# Nanobody mutations against a bacterial cyclic nucleotide-binding domain-containing protein

A glutamate projects from a strand of the target, a bacterial cyclic nucleotide-binding domain-containing protein, and meets hydroxyl groups and an arginine from the starting binder. Further along the target chain come a tyrosine and, in a loop, another glutamate. The binder is a 121-residue nanobody (VHH) that reaches this surface with its CDR2 and CDR3 loops.

Target sequence: MKLQTSLDSQNLNSEKRPWGSFKEIYKNELINVKVIKVNPKSKLSLQSHKKREEHWIIEQGYARVTLNKEKIYLEKGQQVHIPQGAIHRLENTHHTDQLVVIEIQQGSYFGEDDITRYEDDYNRA

Starting nanobody: QVQLQESGGGLVQAGGSLRLSCAASGTTFSRNSMGWYRQAPGKEREFVAAISRSGYTYYADSVKGRFTISRDNAKNTVYLQMNSLKPEDTAVYYCAVLRAIAITTSRVDYWGQGTQVTVSS

Co-folded model of the target and the binder:
Amino acid sequence: MKLQTSLDSQNLNSEKRPWGSFKEIYKNELINVKVIKVNPKSKLSLQSHKKREEHWIIEQGYARVTLNKEKIYLEKGQQVHIPQGAIHRLENTHHTDQLVVIEIQQGSYFGEDDITRYEDDYNRA
Amino acid sequence: QVQLQESGGGLVQAGGSLRLSCAASGTTFSRNSMGWYRQAPGKEREFVAAISRSGYTYYADSVKGRFTISRDNAKNTVYLQMNSLKPEDTAVYYCAVLRAIAITTSRVDYWGQGTQVTVSS
Repeated sequence: MKLQTSLDSQNLNSEKRPWGSFKEIYKNELINVKVIKVNPKSKLSLQSHKKREEHWIIEQGYARVTLNKEKIYLEKGQQVHIPQGAIHRLENTHHTDQLVVIEIQQGSYFGEDDITRYEDDYNRA
Repeated sequence: QVQLQESGGGLVQAGGSLRLSCAASGTTFSRNSMGWYRQAPGKEREFVAAISRSGYTYYADSVKGRFTISRDNAKNTVYLQMNSLKPEDTAVYYCAVLRAIAITTSRVDYWGQGTQVTVSS
């Protein structure tokens, strides 16, 4: 079901990925809100973006978050702020539980072509 | 006012064991993640172990398999069982209330006073 809460909402996207999926649930010129689902033992790319910041709220499961040089462990009800330009990664290190994150993006541009990925460039994991 | 009182430190021979306790007051203990950090002379305070609100545990690589963190919410107490102690474990051990579990000190809300652990060779 598509959530439409105001006249400012734009077309909403959802996509499957090797690590899980995401679904946009609200979007306008100021903000983009996604539900991100991460399979057990799966992780997103290590990345940064220049034109937005992000707020991650853990809805379900357990997350290991890389934020620049820091690793942060979060569970349901906890949150982390990803400043504009910060190098970050979302990981589900749990063997069986799904990770569900509400991601709130704020900034000037939300396109995926603003994403710089470092996964292969950081052959340190 | 949050207060953390550590106990159980002392002098022990290498290979021995100690159990640290940390009693918390002035907070809703069951709603907080708890951790142990340590500081050797001349070094920065470093992460040892943490336990989340839901009981999930995390350990520094240097203590995995030797140390066990646990909590007793009825007693508002977090514990650190330290086995197979080595001279390099010598430090002041600090109990901490955590905003989030991290290997740095950036997510610590409150610190205890510390308890000395000395491991002789």

All structures and binding outcomes here are computed, not measured. Residues are numbered sequentially along each chain, not by an antibody scheme. Each step mutates the baseline, meaning the best nanobody so far, and is compared with it.

## Step 1: alanine 102 to serine

The binder's Ala102, in CDR3, rests against target Glu70 and Ile72. Mutating it to serine is predicted to leave the stability of the complex about unchanged, so alanine stays.

Ser102 still lies against target Glu70 and hydrogen bonds to it and to the backbone of target Lys71, but it no longer touches Ile72. The polar gains may only offset the lost nonpolar contact.

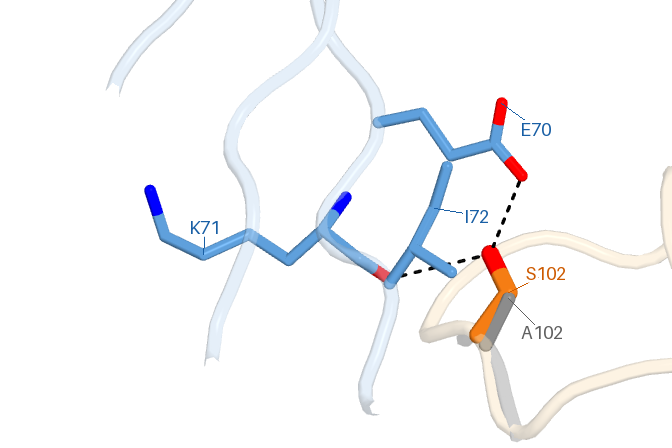
Alanine 102 to serine, with the old side chain in gray, the new one in orange, and target Glu70, Lys71 and Ile72 in blue. These views use one predicted model apiece and draw its polar contacts as dashes; the discussion ignores those that don't recur across predictions.

## Step 2: tyrosine 56 to arginine and isoleucine 101 to valine

Tyr56 in CDR2 touches target His94. Ile101 in CDR3 leans on target Tyr73, and their backbones share a hydrogen bond. With arginine at 56 and valine at 101, the nanobody likely ranks above the baseline as a binder, and both mutations carry forward.

Arg56 lies against target Tyr62, while Val101 keeps both kinds of contact with target Tyr73. Elsewhere, the binder's Arg53 loses its salt bridge to target Glu75. Arginine may suit the aromatic surface of Tyr62, or valine may fit more neatly, but neither mutation is tested alone.

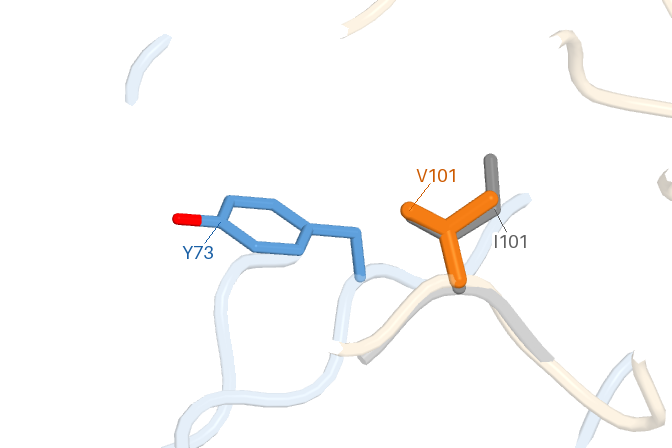
Isoleucine 101 to valine beside target Tyr73.

## Step 3: valine 101 to glycine

Val101 holds target Tyr73 through side-chain contact and a backbone hydrogen bond. Glycine, when placed here in the baseline, shifts predicted binding very unfavorably, and valine stays.

The variant cannot be placed reliably on the target, so its contacts are unknown. Glycine removes the side chain and frees the backbone, which plausibly weakens the strand-like pairing that a β-branched residue supports.

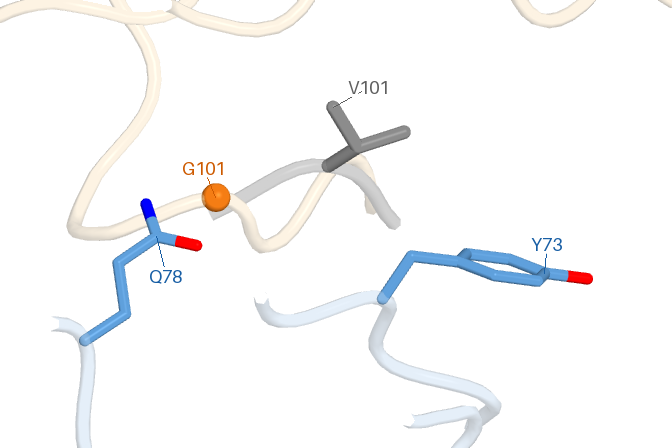
Valine 101 to glycine, laid onto the earlier design's pose, with target Tyr73 and Gln78.

## Step 4: threonine 104 to valine and arginine 107 to tyrosine

Both CDR3 residues engage target Glu70, Thr104 by a hydrogen bond and Arg107 by a salt bridge. Changing them to valine and tyrosine is predicted to destabilize the complex, and neither mutation is kept.

Val104 touches target Glu70 without bonding to it, and Tyr107 settles against target Ile72. The binder's Ser106 also loses its hydrogen bond to Glu70. Depriving the carboxylate of polar partners is the likely cost, though the share of each mutation is unknown.

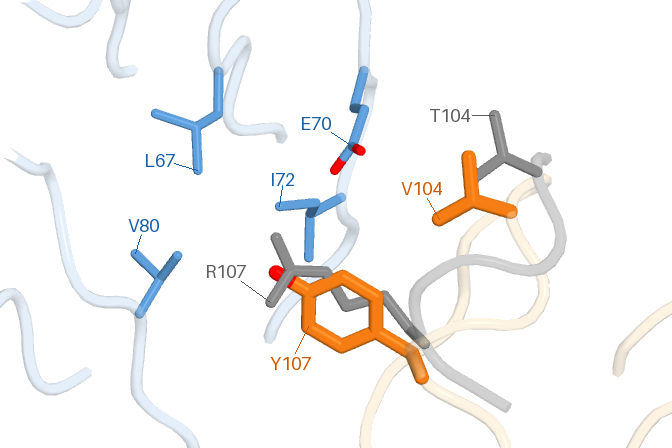
Threonine 104 to valine and arginine 107 to tyrosine, with target Leu67, Glu70, Ile72 and Val80.

## Step 5: tyrosine 58 to isoleucine

Tyr58 in CDR2 sits against target Tyr73. With isoleucine there, the nanobody likely ranks below the baseline, which keeps its tyrosine.

Ile58 still reaches target Tyr73, so no lost partner explains the drop. A branched aliphatic side chain may cover the target's ring less well than another flat ring does.

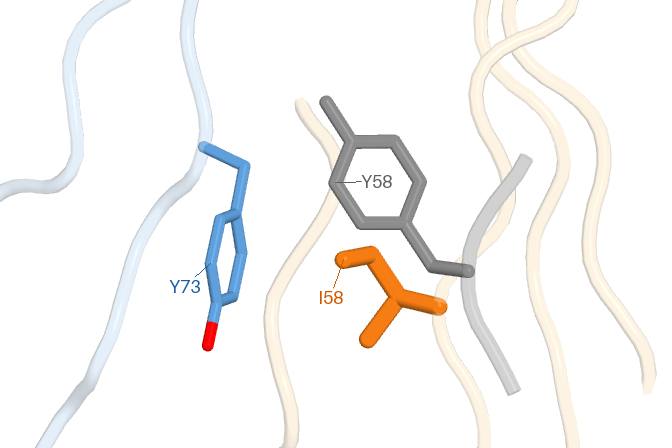
Tyrosine 58 to isoleucine next to target Tyr73.

## Step 6: serine 52 to arginine

Ser52 in CDR2 hydrogen bonds to Glu75 in a target loop. Placing arginine here shifts computed binding sharply for the worse, and the mutation is dropped.

No dependable bound arrangement emerges for this variant. Although a positive charge looks attractive near a glutamate, the position probably lacks room for so long a side chain, and the short hydroxyl that meets the acid is gone.

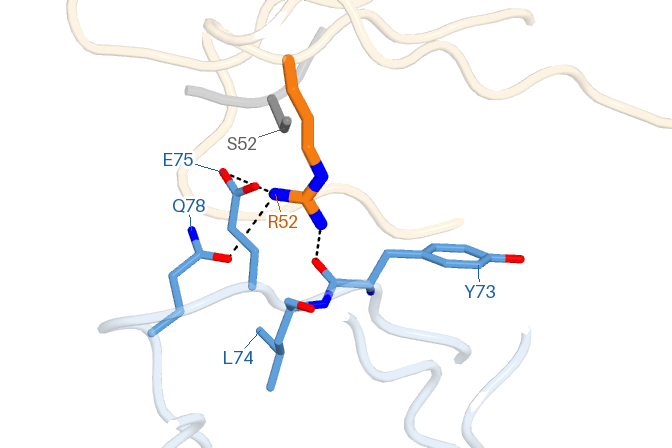
Serine 52 to arginine, with target Tyr73, Leu74, Glu75 and Gln78.

## Step 7: isoleucine 103 to threonine

Ile103 in CDR3 only grazes target Lys71. The mutation to threonine is predicted to stabilize the complex, and it joins the baseline.

Thr103 lies against target Lys71, pairs with it backbone to backbone, and hydrogen bonds to that backbone through its hydroxyl. The binder's Ala102 also comes back into contact with target Glu70. Threonine keeps the β-branch while adding a polar group, which seems to draw CDR3 closer along the target strand.

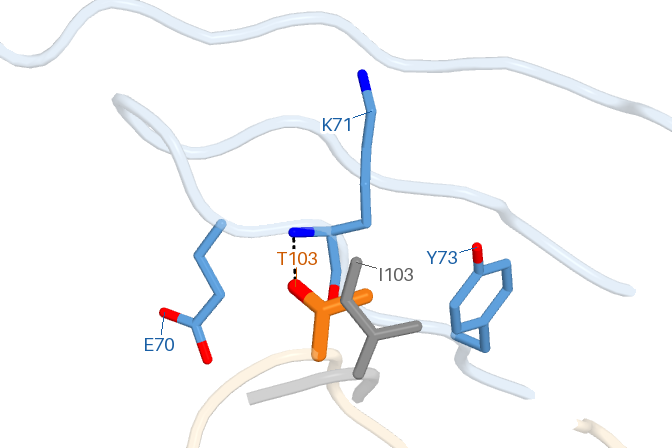
Isoleucine 103 to threonine, with target Glu70, Lys71 and Tyr73.

## Step 8: arginine 53 to tyrosine

Arg53 in CDR2 hydrogen bonds to the backbone of target Lys76. With tyrosine in its place, the nanobody likely ranks alongside the baseline, so arginine remains.

Tyr53 also bonds to that backbone and adds contact with target Glu75 and Gln78. The position appears not to need a positive charge, and the extra contact brings no evident benefit.

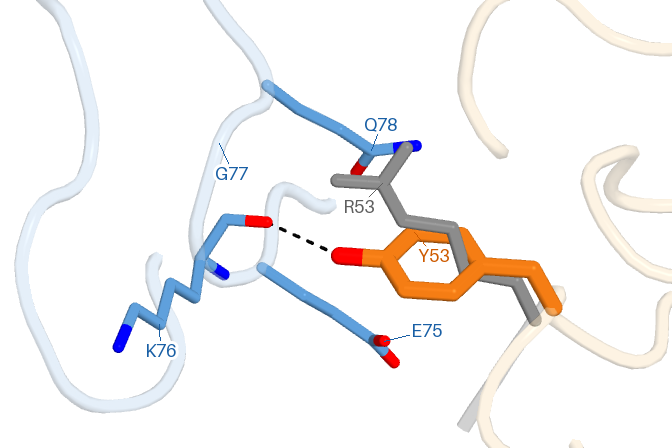
Arginine 53 to tyrosine near target Glu75, Lys76, Gly77 and Gln78.

## Step 9: threonine 103 to valine

Thr103 touches target Lys71 and bonds to its backbone through both main chain and side chain. Valine, when placed here in the baseline, shifts predicted binding unfavorably and is not kept.

Val103 only brushes target Lys71 and Tyr73, and the binder's Ala102 loses contact with target Glu70. Valine has nearly the shape of threonine, with a methyl in place of the hydroxyl. Since isoleucine also does less well, the hydroxyl is probably what secures this stretch.

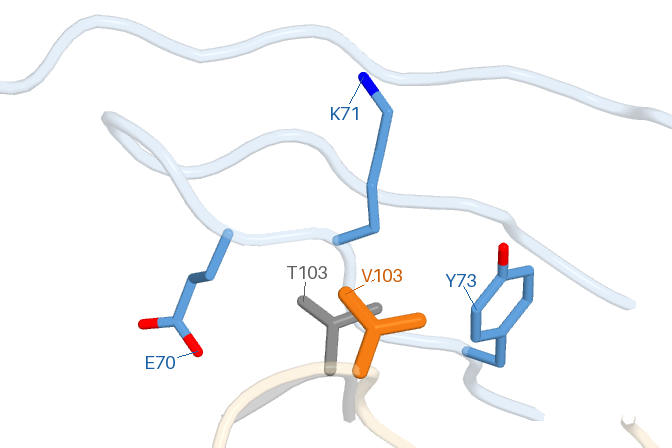
Threonine 103 to valine, with target Glu70, Lys71 and Tyr73.

## Step 10: alanine 100 to proline

Ala100 in CDR3 makes only glancing contact with target Ile72, Tyr73, Leu74 and Gln78. The computed outcome of proline here is a less stable complex, so alanine stays.

Pro100 presses more closely on target Ile72 and Leu74, which does not explain the loss. Its ring may constrain the backbone awkwardly just before the binder's Val101 pairs with the target strand.

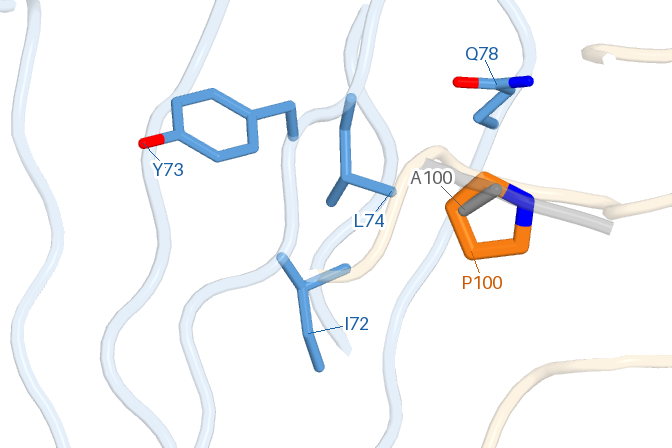
Alanine 100 to proline, with target Ile72, Tyr73, Leu74 and Gln78.

## Step 11: serine 52 to tyrosine

Ser52 still offers its hydroxyl to target Glu75. With tyrosine at this position, the nanobody likely ranks far below the baseline, and serine is retained.

Tyr52 hydrogen bonds to target Gln78 and to the backbones of target Tyr73 and Leu74, and it lies against Leu74 and Glu75. However, the hydrogen bond to Glu75 is gone, as is the bond from binder Arg53 to target Lys76. As with arginine, a bulky side chain probably displaces CDR2, and the new contacts do not compensate.

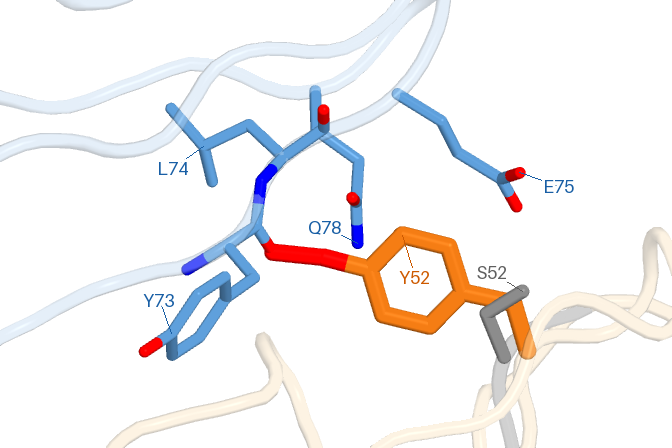
Serine 52 to tyrosine, with target Tyr73, Leu74, Glu75 and Gln78.

## Step 12: tyrosine 58 to phenylalanine

Tyr58 leans on target Tyr73, and phenylalanine removes only its hydroxyl. This mutation leaves predicted binding about where it was, and the baseline is unchanged.

Phe58 keeps the contact with target Tyr73. Taken with the isoleucine result, this suggests that the aromatic ring matters and the hydroxyl adds little.

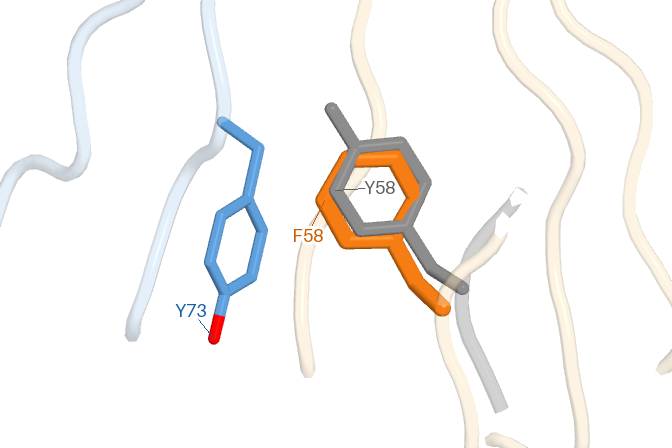
Tyrosine 58 to phenylalanine beside target Tyr73.

## Step 13: alanine 102 to serine

Ala102 touches target Glu70 and Ile72, as in step 1, but the baseline now carries Arg56, Val101 and Thr103. In this setting, serine is predicted to stabilize the complex, and it carries forward.

Ser102 trades the alanine's contacts for a hydrogen bond to target Glu70. That bond also forms in step 1, so it does not by itself explain the different outcome. One possibility is that neighboring Thr103 now holds the loop where the bond is worth more.

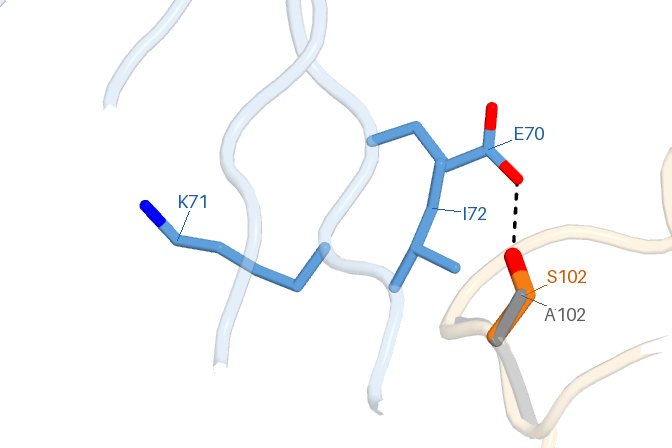
Alanine 102 to serine, with target Glu70, Lys71 and Ile72.

## Step 14: arginine 107 to alanine

Arg107 lies along target Glu70 and forms a salt bridge with it. With alanine instead, the nanobody likely ranks far below the baseline, so arginine stays.

Ala107 has no persistent contact with the target. This mutation isolates position 107, as step 4 does not, and it suggests that the reach and charge of arginine are major contributors.

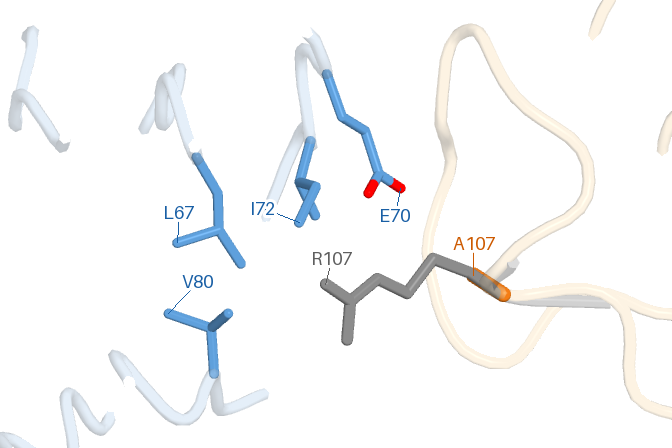
Arginine 107 to alanine, with target Leu67, Glu70, Ile72 and Val80.

## Step 15: arginine 56 to lysine and serine 102 to histidine

Arg56 rests on target Tyr62, and Ser102 hydrogen bonds to target Glu70. Lysine and histidine, when placed together in the baseline, cause a large unfavorable shift in modelled binding. Neither is kept.

Lys56 still meets target Tyr62. His102 touches target Ile72 instead of bonding to Glu70, and the binder's Thr104 loses its own bond to that glutamate. Disruption around Glu70 is a plausible cause, but a cost from the lysine cannot be excluded.

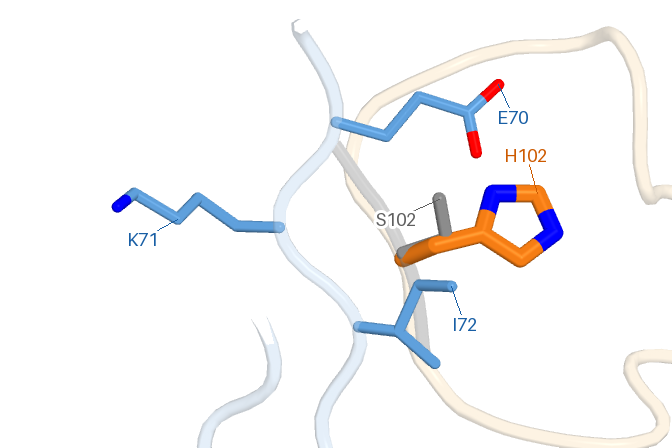
Serine 102 to histidine, with target Glu70, Lys71 and Ile72.

## Step 16: serine 54 to histidine

Ser54 in CDR2 hydrogen bonds to target Glu75 through both its backbone and its hydroxyl. Histidine here is expected to destabilize the complex, and serine stays.

His54 loses those bonds and hardly reaches target Glu75. A small residue probably lets the carboxylate nestle against the CDR2 backbone in a way that an imidazole ring prevents.

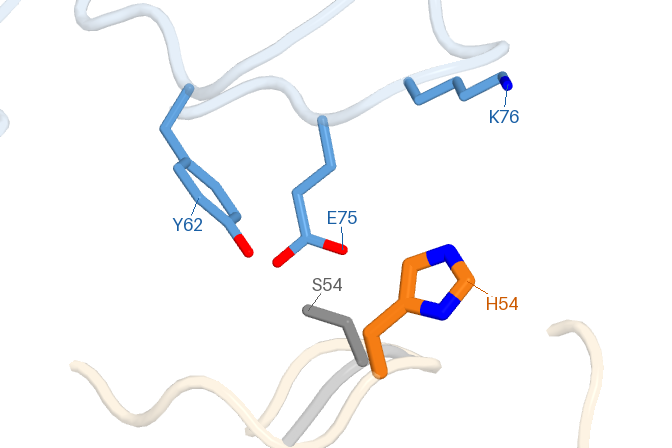
Serine 54 to histidine near target Tyr62, Glu75 and Lys76.

## Step 17: arginine 107 to glycine

Arg107 supplies the salt bridge to target Glu70 and lies against it. With glycine here, the nanobody likely ranks far below the baseline, and the mutation is dropped.

Gly107 makes no lasting contact with the target. Added flexibility may contribute, but the similar result with alanine points to the missing arginine side chain.

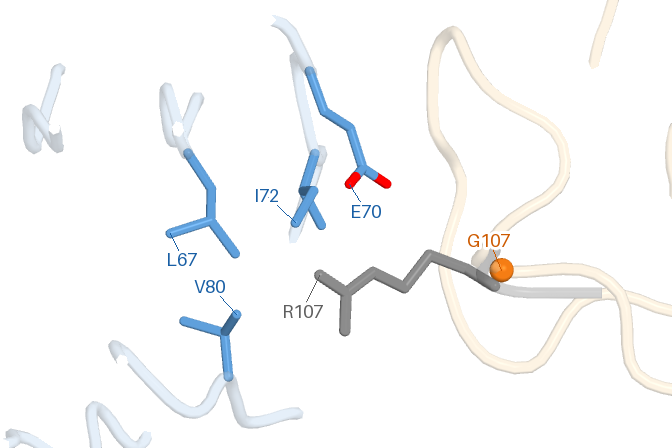
Arginine 107 to glycine, with target Leu67, Glu70, Ile72 and Val80.

## The resulting nanobody

The best design overall is the baseline from step 13. It carries tyrosine 56 to arginine, isoleucine 101 to valine, alanine 102 to serine and isoleucine 103 to threonine. It is predicted to bind far better than the starting nanobody, and its interface is modelled with confidence.

Final sequence: QVQLQESGGGLVQAGGSLRLSCAASGTTFSRNSMGWYRQAPGKEREFVAAISRSGRTYYADSVKGRFTISRDNAKNTVYLQMNSLKPEDTAVYYCAVLRAVSTTTSRVDYWGQGTQVTVSS

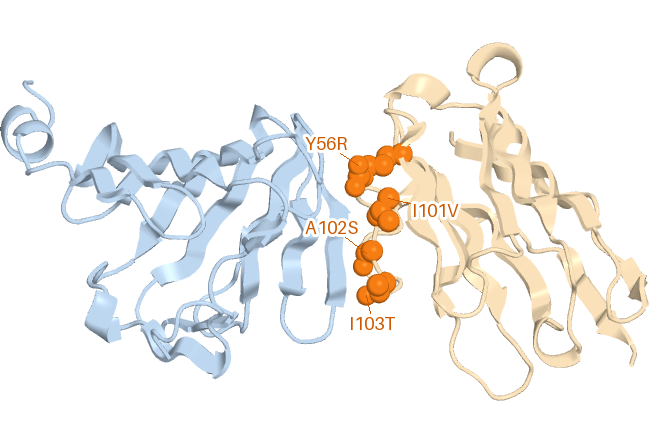
The whole final complex, with the target in pale blue, the binder in pale orange, and the side chains that differ from the start as orange spheres.

## What this target wants from a binder

The predictions favor polar partners around both target glutamates. At target Glu70, these are the binder's Arg107 and the small hydroxyl side chains of Ser102, Thr104 and Ser106, although the benefit of Ser102 appears only in the later baseline. At target Glu75, they are serines at binder positions 52 and 54.

Between the glutamates, the predictions favor a CDR3 that pairs with the target strand, with a β-branched nonpolar residue at 101 against target Tyr73 and threonine at 103 bonding to the backbone of target Lys71. Binder position 58 does best with an aromatic ring, either tyrosine or phenylalanine, and position 53 accepts arginine or tyrosine. Arg56 against target Tyr62 is supported only jointly with Val101.

The predictions argue against bulky residues at 52 or 54, glycine at 101, proline at 100, aliphatic replacements at 58 or 103, and removal of Arg107. They also disfavor the paired mutations that strip hydrogen bonds from target Glu70. In these models, added contact does not make up for a lost bond to either glutamate.